The target is a glyoxalase from Hyphomonadaceae: MIGYQMVGTNDVHKAVEFYNQLMPVLGAKPAMKFGEHGQGYAFASGQLFAVNTPGNKEPATIGNGQMTAFKVDSPEIVAAAHAKALELGGTCEGEPGPRGEFGDFSYFRDLDGNKLAVFYMKG

The starting nanobody, numbered sequentially along its chain, is: EVQLVESGGGLVQPGRSLTLSCAASGFTIIGFFIGWYRQAPGKQRELVAAILGSDPTYADSVKGRFTISRDNAKNSIYLQMNSLRPEDTALYYCAAMSLINGEIYWGQGTQVTVSS

Backbone model:
């Protein structure tokens, strides 16, 4: 089980505005602040997601090939998260909807270009 | 370049077992949601079994009789079919859904016929 996931940003204020509005749609709440360096969010299950400036104080870059996927409880949340992300200035990487009978999936990028997915599996 | 090739189908008597295999090439199955679908004559294709990581799911009609598995080292996917029934007669497809973008790759299918 992944205990926490972090993504980088070069504009903490914009990133925190983005995630403060997106993360509740995914069922997470603000949990801790990293001063002027970022914000953490907690899911009820105990896992954490955070957005921060890099610890080495160099500019954040997108890790090519990296993606964070959030498992959610309904197709409606898959669609709502995608819509919210785009409303906040994110970029579509895959429209919400079924992928065969595997489940519902949506894909998007945040304001720094970090790739995210939201999915629901029947089960 | 991306291929899924099923094997192991055939004609069997009711109550017998078959193992279907699916060899993947041109990609590694680690980054994929893996499934077996089937299509009986005159019916829509339906999901039979799927596995994400080590978490399998099954259609109610096959639960307890079929087992999906994967061997990442052999880049292969399996369906163990026990206690076969005439209604399991279908063309069985291996499918792999990319976790990155949701694209699904399909095999050509292997026929399973359960007849007395």
């Amino acid at each position: 089980m992944i205990g926490y996931q972090m993504v980088g940003t070069n504009d903490v204020h914009k990133a925190v505005e983005f995630y403060n509005q997106l993360m509740p749609v995914l069922g997470a709440k603000p949990a801790m602040k990293f001063g002027e360096h970022g914000q953490g969010y907690a899911f009820a299950s105990g896992q954490l997601f955070a957005v921060n400036t890099p610890g080495n104080k160099e500019p954040a870059t997108i890790g090519n090939g990296q993606m964070t996927a959030f498992k959610v409880d309904s197709p409606e949340i898959v669609a709502a998260a995608h819509a919210k992300a785009l409303e906040l200035g994110g970029t579509c990487e895959g429209e919400p909807g079924p992928r065969g009978e595997f489940g519902d999936f949506s894909y998007f990028r945040d304001l720094d270009g970090n790739k995210l997915a939201v999915f629901y599996m029947k089960g | 370049e991306v291929q899924l090739v099923e094997s192991g189908g055939g004609l069997v008597q009711p109550g017998r077992s078959l193992t279907l295999s699916c060899a993947a090439s041109g990609f590694t199955i680690i980054g994929f949601f893996i499934g077996w679908y089937r299509q009986a004559p005159g019916k829509q294709r339906e999901l039979v079994a799927a596995i994400l990581g080590s978490d399998p799911t099954y259609a109610d009609s096959v639960k307890g009789r079929f087992t999906i598995s994967r061997d990442n080292a052999k880049n292969s996917i399996y369906l163990q079919m026990n206690s076969l029934r005439p209604e399991d007669t279908a063309l069985y497809y291996c499918a792999a859904m990319s976790l990155i973008n949701g694209e699904i790759y399909w095999g050509q299918g292997t026929q399973v016929t359960v007849s007395s």

Every structure and outcome here is a computed prediction, and nothing rests on a binding measurement.

## Tryptophan at 104

What does I104W do to the starting nanobody, our first reference? The binder's I104, in the CDR3 loop, rests against target R99 and F102.

Predicted affinity falls, so the reference stays. The model cannot place this design reliably, leaving its contacts unknown, but tryptophan may be too bulky here.

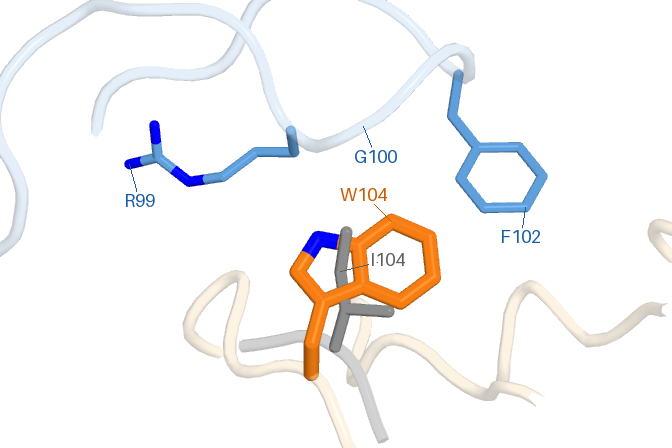
I104W beside target R99, G100 and F102, with the old side chain gray, the new one orange and target residues blue. Each close-up shows one of several predicted models, with close polar atoms joined by dashes; the discussion ignores those that don't recur across predictions.

## Branched side chains at 33 and 102

How does F33I/G102V fare? The binder's F33, in CDR1, touches target F102, F105 and M121, while its G102, in CDR3, makes a backbone hydrogen bond to target Y107.

The pair is predicted to impair binding. With no dependable structure to inspect, either mutation could be responsible.

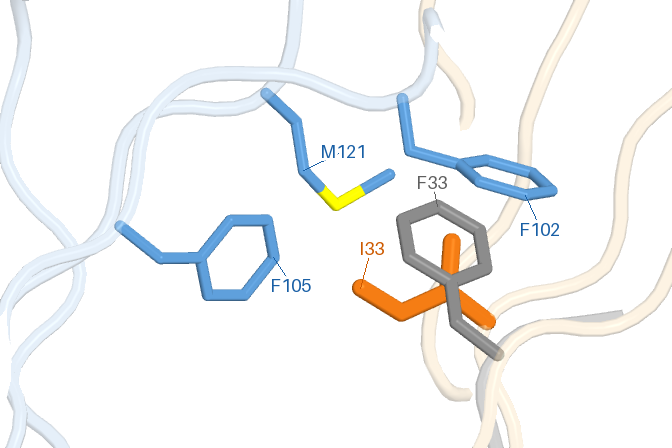
F33I with target F102, F105 and M121.

## More volume at 33 and 95

What if F33W/A95L enlarges the side chains around target F102? The binder's F33 and A95, in CDR3, each lie against that ring.

This design is predicted to bind more weakly, and its placement is uncertain. Crowding around the ring is one possible cause.

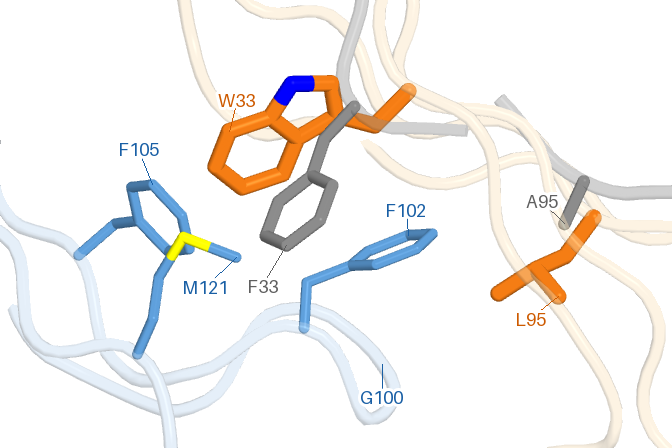
F33W/A95L near target F102, F105 and M121.

## Aromatics at 33 and 99

What comes of F33Y/L99W? It adds a hydroxyl to the binder's ring beside target F102, F105 and M121, and enlarges CDR3's L99, whose backbone hydrogen bonds to target Y107.

The result is a predicted loss. No trustworthy complex emerges, and the mutations' effects cannot be separated.

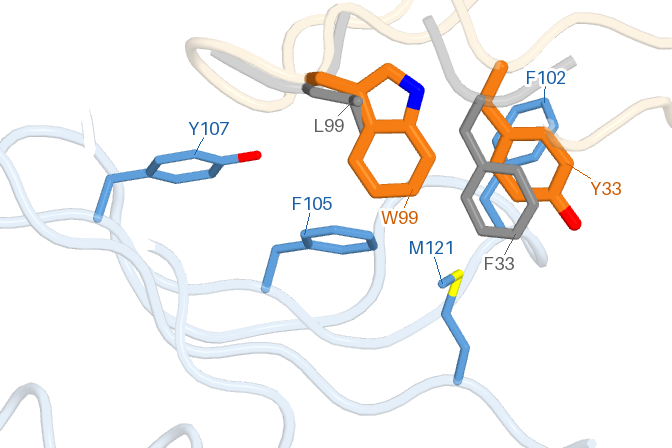
F33Y/L99W with target F102, F105, Y107 and M121.

## Methionine at 33, isoleucine at 97

Does the shape of a hydrophobic side chain matter in F33M/M97I? The binder's F33 shares target F102 and F105 with CDR3's M97, which also reaches target R99.

Predicted affinity drops. The binding geometry is unresolved, but both replacements are nonpolar, which suggests that hydrophobicity alone is not enough.

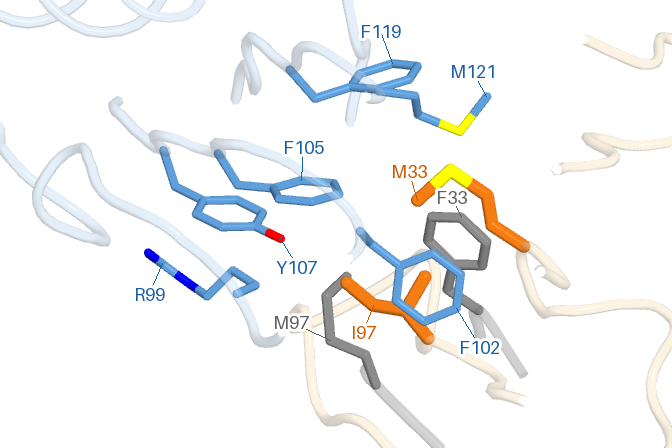
F33M/M97I among target R99, F102, F105 and M121.

## Isoleucine at 50, asparagine at 104

What happens with A50I/I104N? The binder's A50, in CDR2, sits against target F102, and its I104 touches that ring and target R99.

The mutations are predicted to impair binding, and the model settles on no clear arrangement. Extra bulk at 50 or lost nonpolar surface at 104 could account for it.

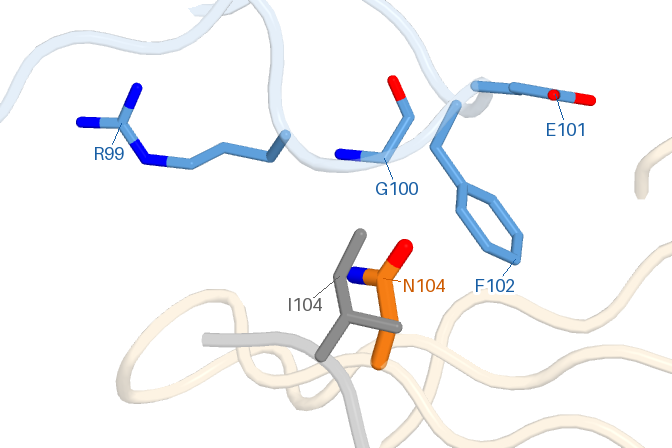
I104N beside target R99, G100, E101 and F102.

## Polar residues at 98 and 104

How does the target respond to S98N/I104E? The binder's S98 only grazes target Y107, while replacing I104 puts an acid where isoleucine meets target R99 and F102.

Binding is predicted to weaken. The new contacts cannot be read with confidence, though any attraction to the arginine may fail to repay the loss of hydrophobic packing.

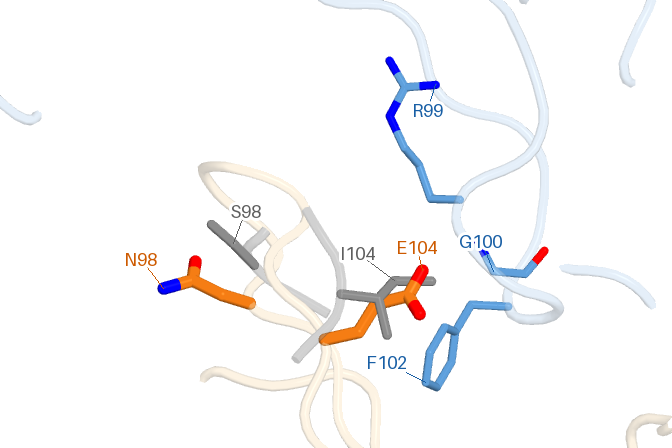
S98N/I104E with target R99, G100 and F102.

## Arginine at 57, tyrosine at 100

What does T57R/I100Y change? The binder's T57, in CDR2, brushes target K122, and its I100, in CDR3, makes a backbone hydrogen bond to target K115.

Predicted affinity rises, and this design becomes the reference. Y100 keeps the backbone bond and now lies against target G65, M67 and K115. R57 sits near the like charge of target K71, and the binder's F33 loses touch with target F105. The tyrosine's broad surface is a plausible source of the gain, but neither mutation is tested alone.

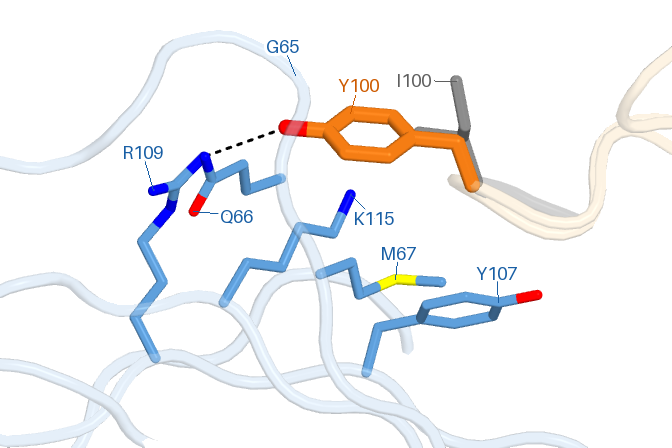
I100Y among target G65, Q66, M67 and K115.

## Glutamine at 35

What follows when G35Q adds a side chain to CDR1? The binder's G35 has only glancing contact with target F102.

It brings a predicted loss. Q35 does reach the ring, but the binder's framework residue Y37 no longer does, and Y37 and L47 lose their hydrogen bonds to target E101. The added contact seems to come at its neighbors' expense.

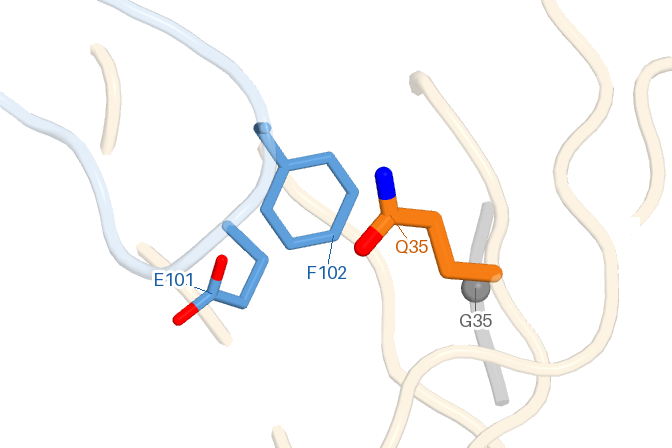
G35Q next to target E101 and F102.

## Methionine alone at 33

How does F33M behave by itself? In the reference, the binder's F33 leans on target F102 and M121.

The design is predicted to bind more tightly and takes over as the reference. M33 touches the same residues, so the contacts do not explain the gain, though a flexible chain may fit more comfortably than a rigid ring. The earlier F33M/M97I loss may therefore reflect M97I or the different background.

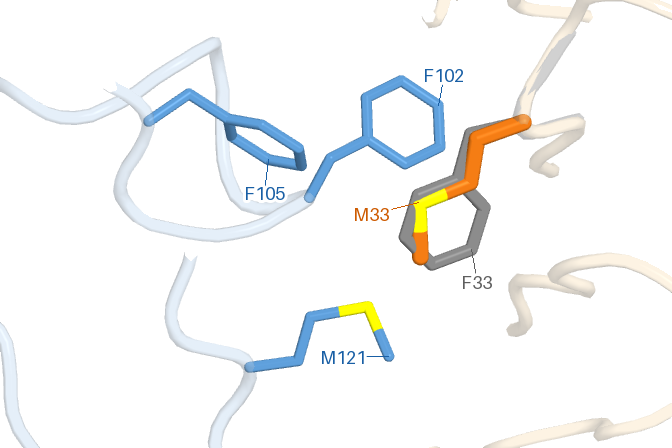
F33M with target F102, F105 and M121.

## Valine at 34, tyrosine at 101

What does I34V/N101Y do at the interface's fringe? The binder's I34 scarcely meets target F102, and its N101 skims target R99, Y107 and K115.

The pair is predicted to improve binding and joins the reference. V34 and Y101 still touch the target only lightly, but the binder's G102 gains a backbone hydrogen bond to target R99. Either mutation might act indirectly, by adjusting how CDR3 sits.

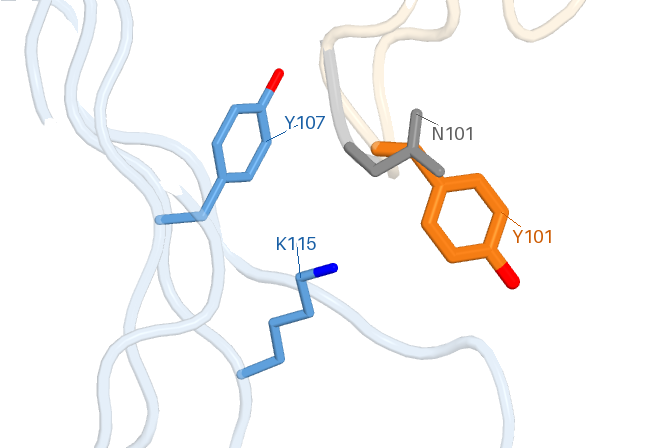
N101Y near target Y107 and K115.

## Leucine at 100, aspartate at 102

Where does Y100L/G102D lead? The binder's Y100 covers target G65, M67 and K115, and its G102 backbone bonds to target R99 and Y107.

Predicted affinity falls sharply, with no reliable placement of the nanobody. Removing the ring may cost packing, while aspartate may disturb a backbone shape that glycine allows.

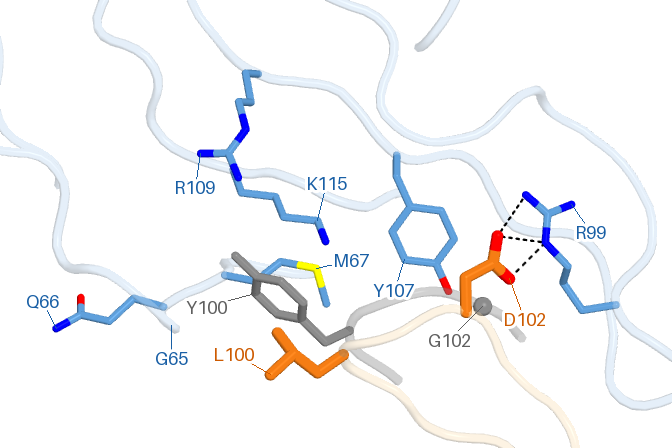
Y100L/G102D with target G65, M67, R99, Y107 and K115.

## Leucine at 33, tyrosine at 97

What if M33L/M97Y replaces these methionines? The binder's M33 contacts target F102 and M121, and its M97 contacts target R99, F102 and F105.

This design is predicted to bind more weakly, despite new contacts. L33 adds target F105, Y97 hydrogen bonds to target Y107, and the binder's D55 forms a salt bridge with target K71. Its R57 also gains contacts with target M121 and G123. However, the binder's G102 loses its backbone bonds to target R99 and Y107, which may outweigh the additions.

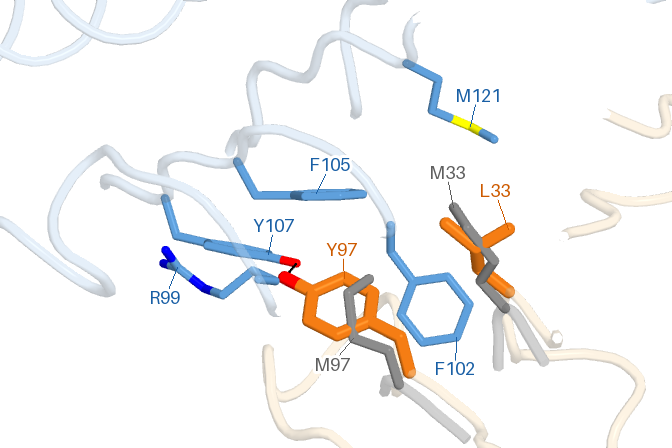
M33L/M97Y among target R99, F102, F105, Y107 and M121.

## Isoleucine at 34, tryptophan at 99

How does V34I/L99W compare with the reference? The binder's V34 lightly touches target F102, and its L99 bonds to target Y107 through the backbone.

The predicted loss is large. Both positions keep those contacts, while the binder's M33 picks up target F105 and its A50 parts from target F102. These modest shifts do not readily explain so large an effect.

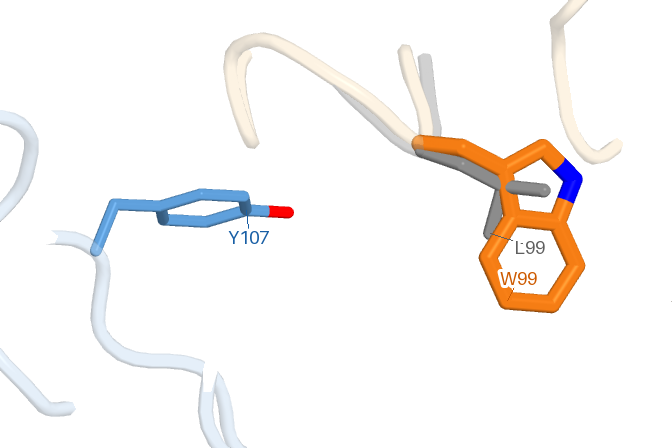
L99W beside target Y107.

## Proline at 33, threonine at 57

What is the effect of M33P/R57T? The binder's M33 meets target F102 and M121. Its R57, though near target K71, now rests on target M121 and hydrogen bonds to the backbone of target G123.

The pair is predicted to impair binding severely. P33 retains only target F102, and T57 makes no lasting contact. Around target F102, the binder loses Y37's hydrogen bond and A50's packing, while its L52 moves in and its L99 reaches target F105. Lost coverage of target M121 may contribute, through either mutation.

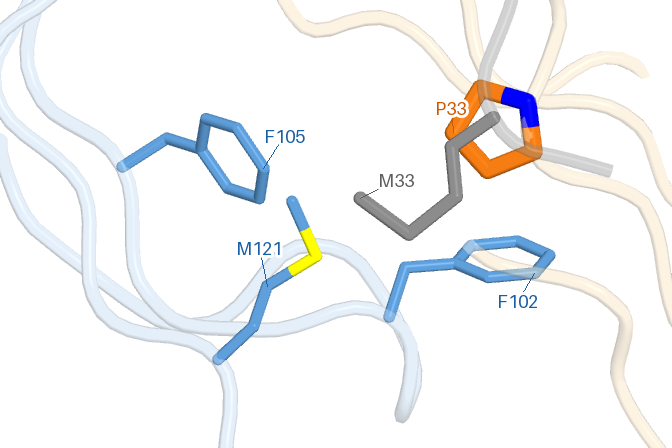
M33P with target F102, F105 and M121.

## Glutamine at 100

What does Y100Q reveal about this side chain? The binder's Y100 combines packing against target G65, M67 and K115 with a backbone bond to that lysine.

Predicted affinity declines. Q100 keeps the bond but gives up the packing, which suggests that the ring itself is useful. Elsewhere, the binder's G102 loses its bond to target R99, and its D55 gains a salt bridge to target K71.

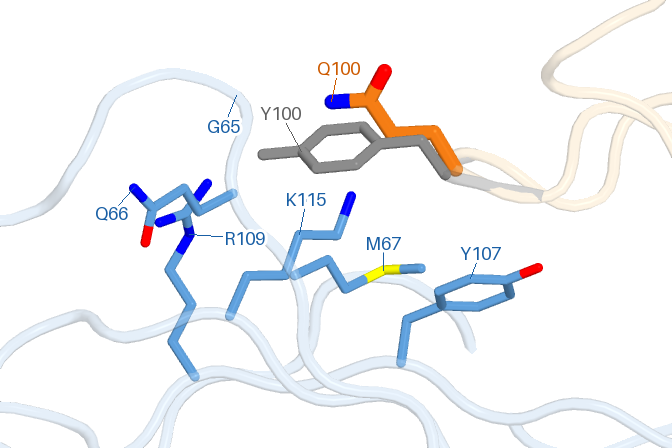
Y100Q among target G65, Q66, M67 and K115.

## Proline alone at 33

What does M33P do with the binder's R57 left in place? The methionine it replaces lies against target F102 and M121.

The design is predicted to bind far more weakly, so proline alone suffices for a large loss. P33 misses target M121. The binder's Y37 and L47 lose hydrogen bonds to target F102 and E101, respectively, although its L99 gains target F105. Proline's short reach and constrained backbone probably unsettle the surrounding fit.

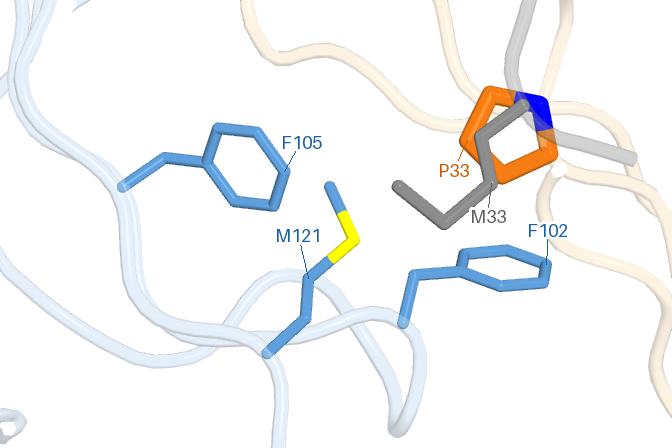
M33P beside target F102, F105 and M121.

## Leucine alone at 95

How does A95L fare as a single mutation? The methyl group of the binder's A95 sits against target F102.

Predicted affinity falls steeply. L95 still touches the ring, but the binder's Y37 no longer packs against it. Leucine likely takes up room needed to seat the target's phenylalanine.

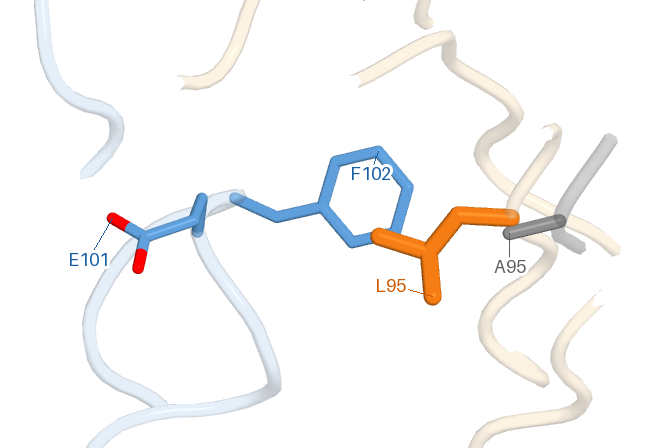
A95L next to target E101 and F102.

## Rings at 99 and 102

What results from L99F/G102H? The binder's L99 and G102 make backbone hydrogen bonds to target Y107, and the glycine also bonds to target R99.

A large predicted loss follows, and the modelled complex is too uncertain to interpret. Either ring could interfere with the close approach of the CDR3 backbone.

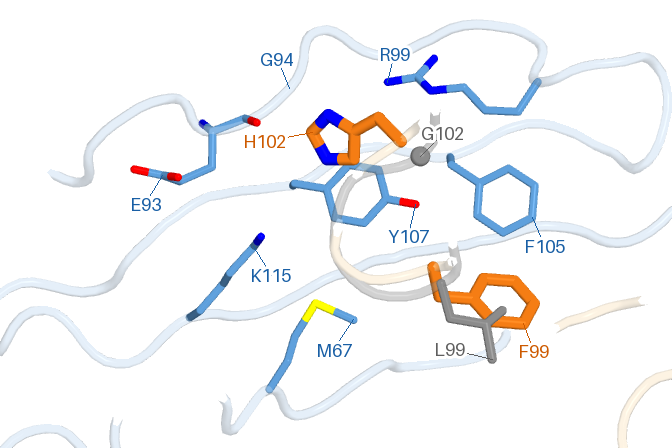
L99F/G102H with target M67, R99, F105, Y107 and K115.

## What this target wants

The best design carries F33M/I34V/T57R/I100Y/N101Y and is predicted to bind far more tightly than the start, with a confidently modelled interface.

Its sequence is: EVQLVESGGGLVQPGRSLTLSCAASGFTIIGFMVGWYRQAPGKQRELVAAILGSDPRYADSVKGRFTISRDNAKNSIYLQMNSLRPEDTALYYCAAMSLYYGEIYWGQGTQVTVSS

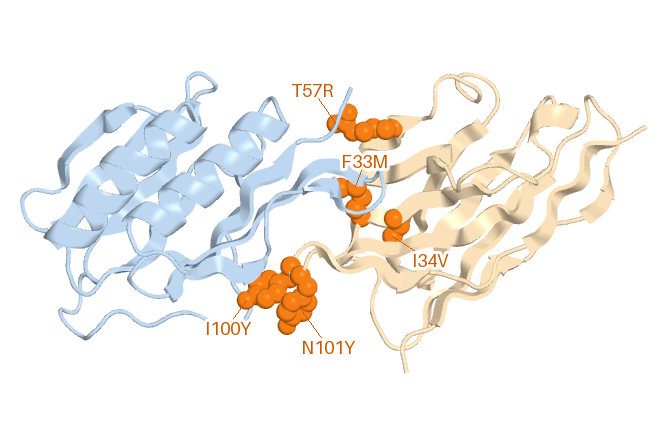
The whole final complex, with the target pale blue, the binder pale orange and side chains that differ from the start as orange spheres.

The predictions favor a snug, mostly hydrophobic pocket around target F102, built from the binder's M33, Y37, A50, A95, M97 and I104. At binder position 33, flexible methionine does better than phenylalanine and much better than proline. Positions 35 and 95 do best small, and 104 prefers isoleucine to tryptophan. Alanine at 50, methionine at 97 and a nonpolar residue at 104 also look worth keeping, though that evidence comes from paired mutations. Alongside the pocket, the binder's Y37 and L47 hydrogen bond to target E101, and its nonpolar L52 covers target F119 and M121.

In CDR3, the favored design uses the backbones of L99, Y100 and G102 to bond to target Y107, K115 and R99, with an aromatic ring at 100 against target G65, M67 and K115. Every design that replaces the binder's L99 or G102 loses predicted affinity, although each carries a second mutation. The binder's V34, R57 and Y101 belong to favorable pairs, but their individual contributions remain unknown.

The predictions argue against crowding target F102, placing proline at binder position 33, and adding side-chain contacts at the cost of existing backbone hydrogen bonds.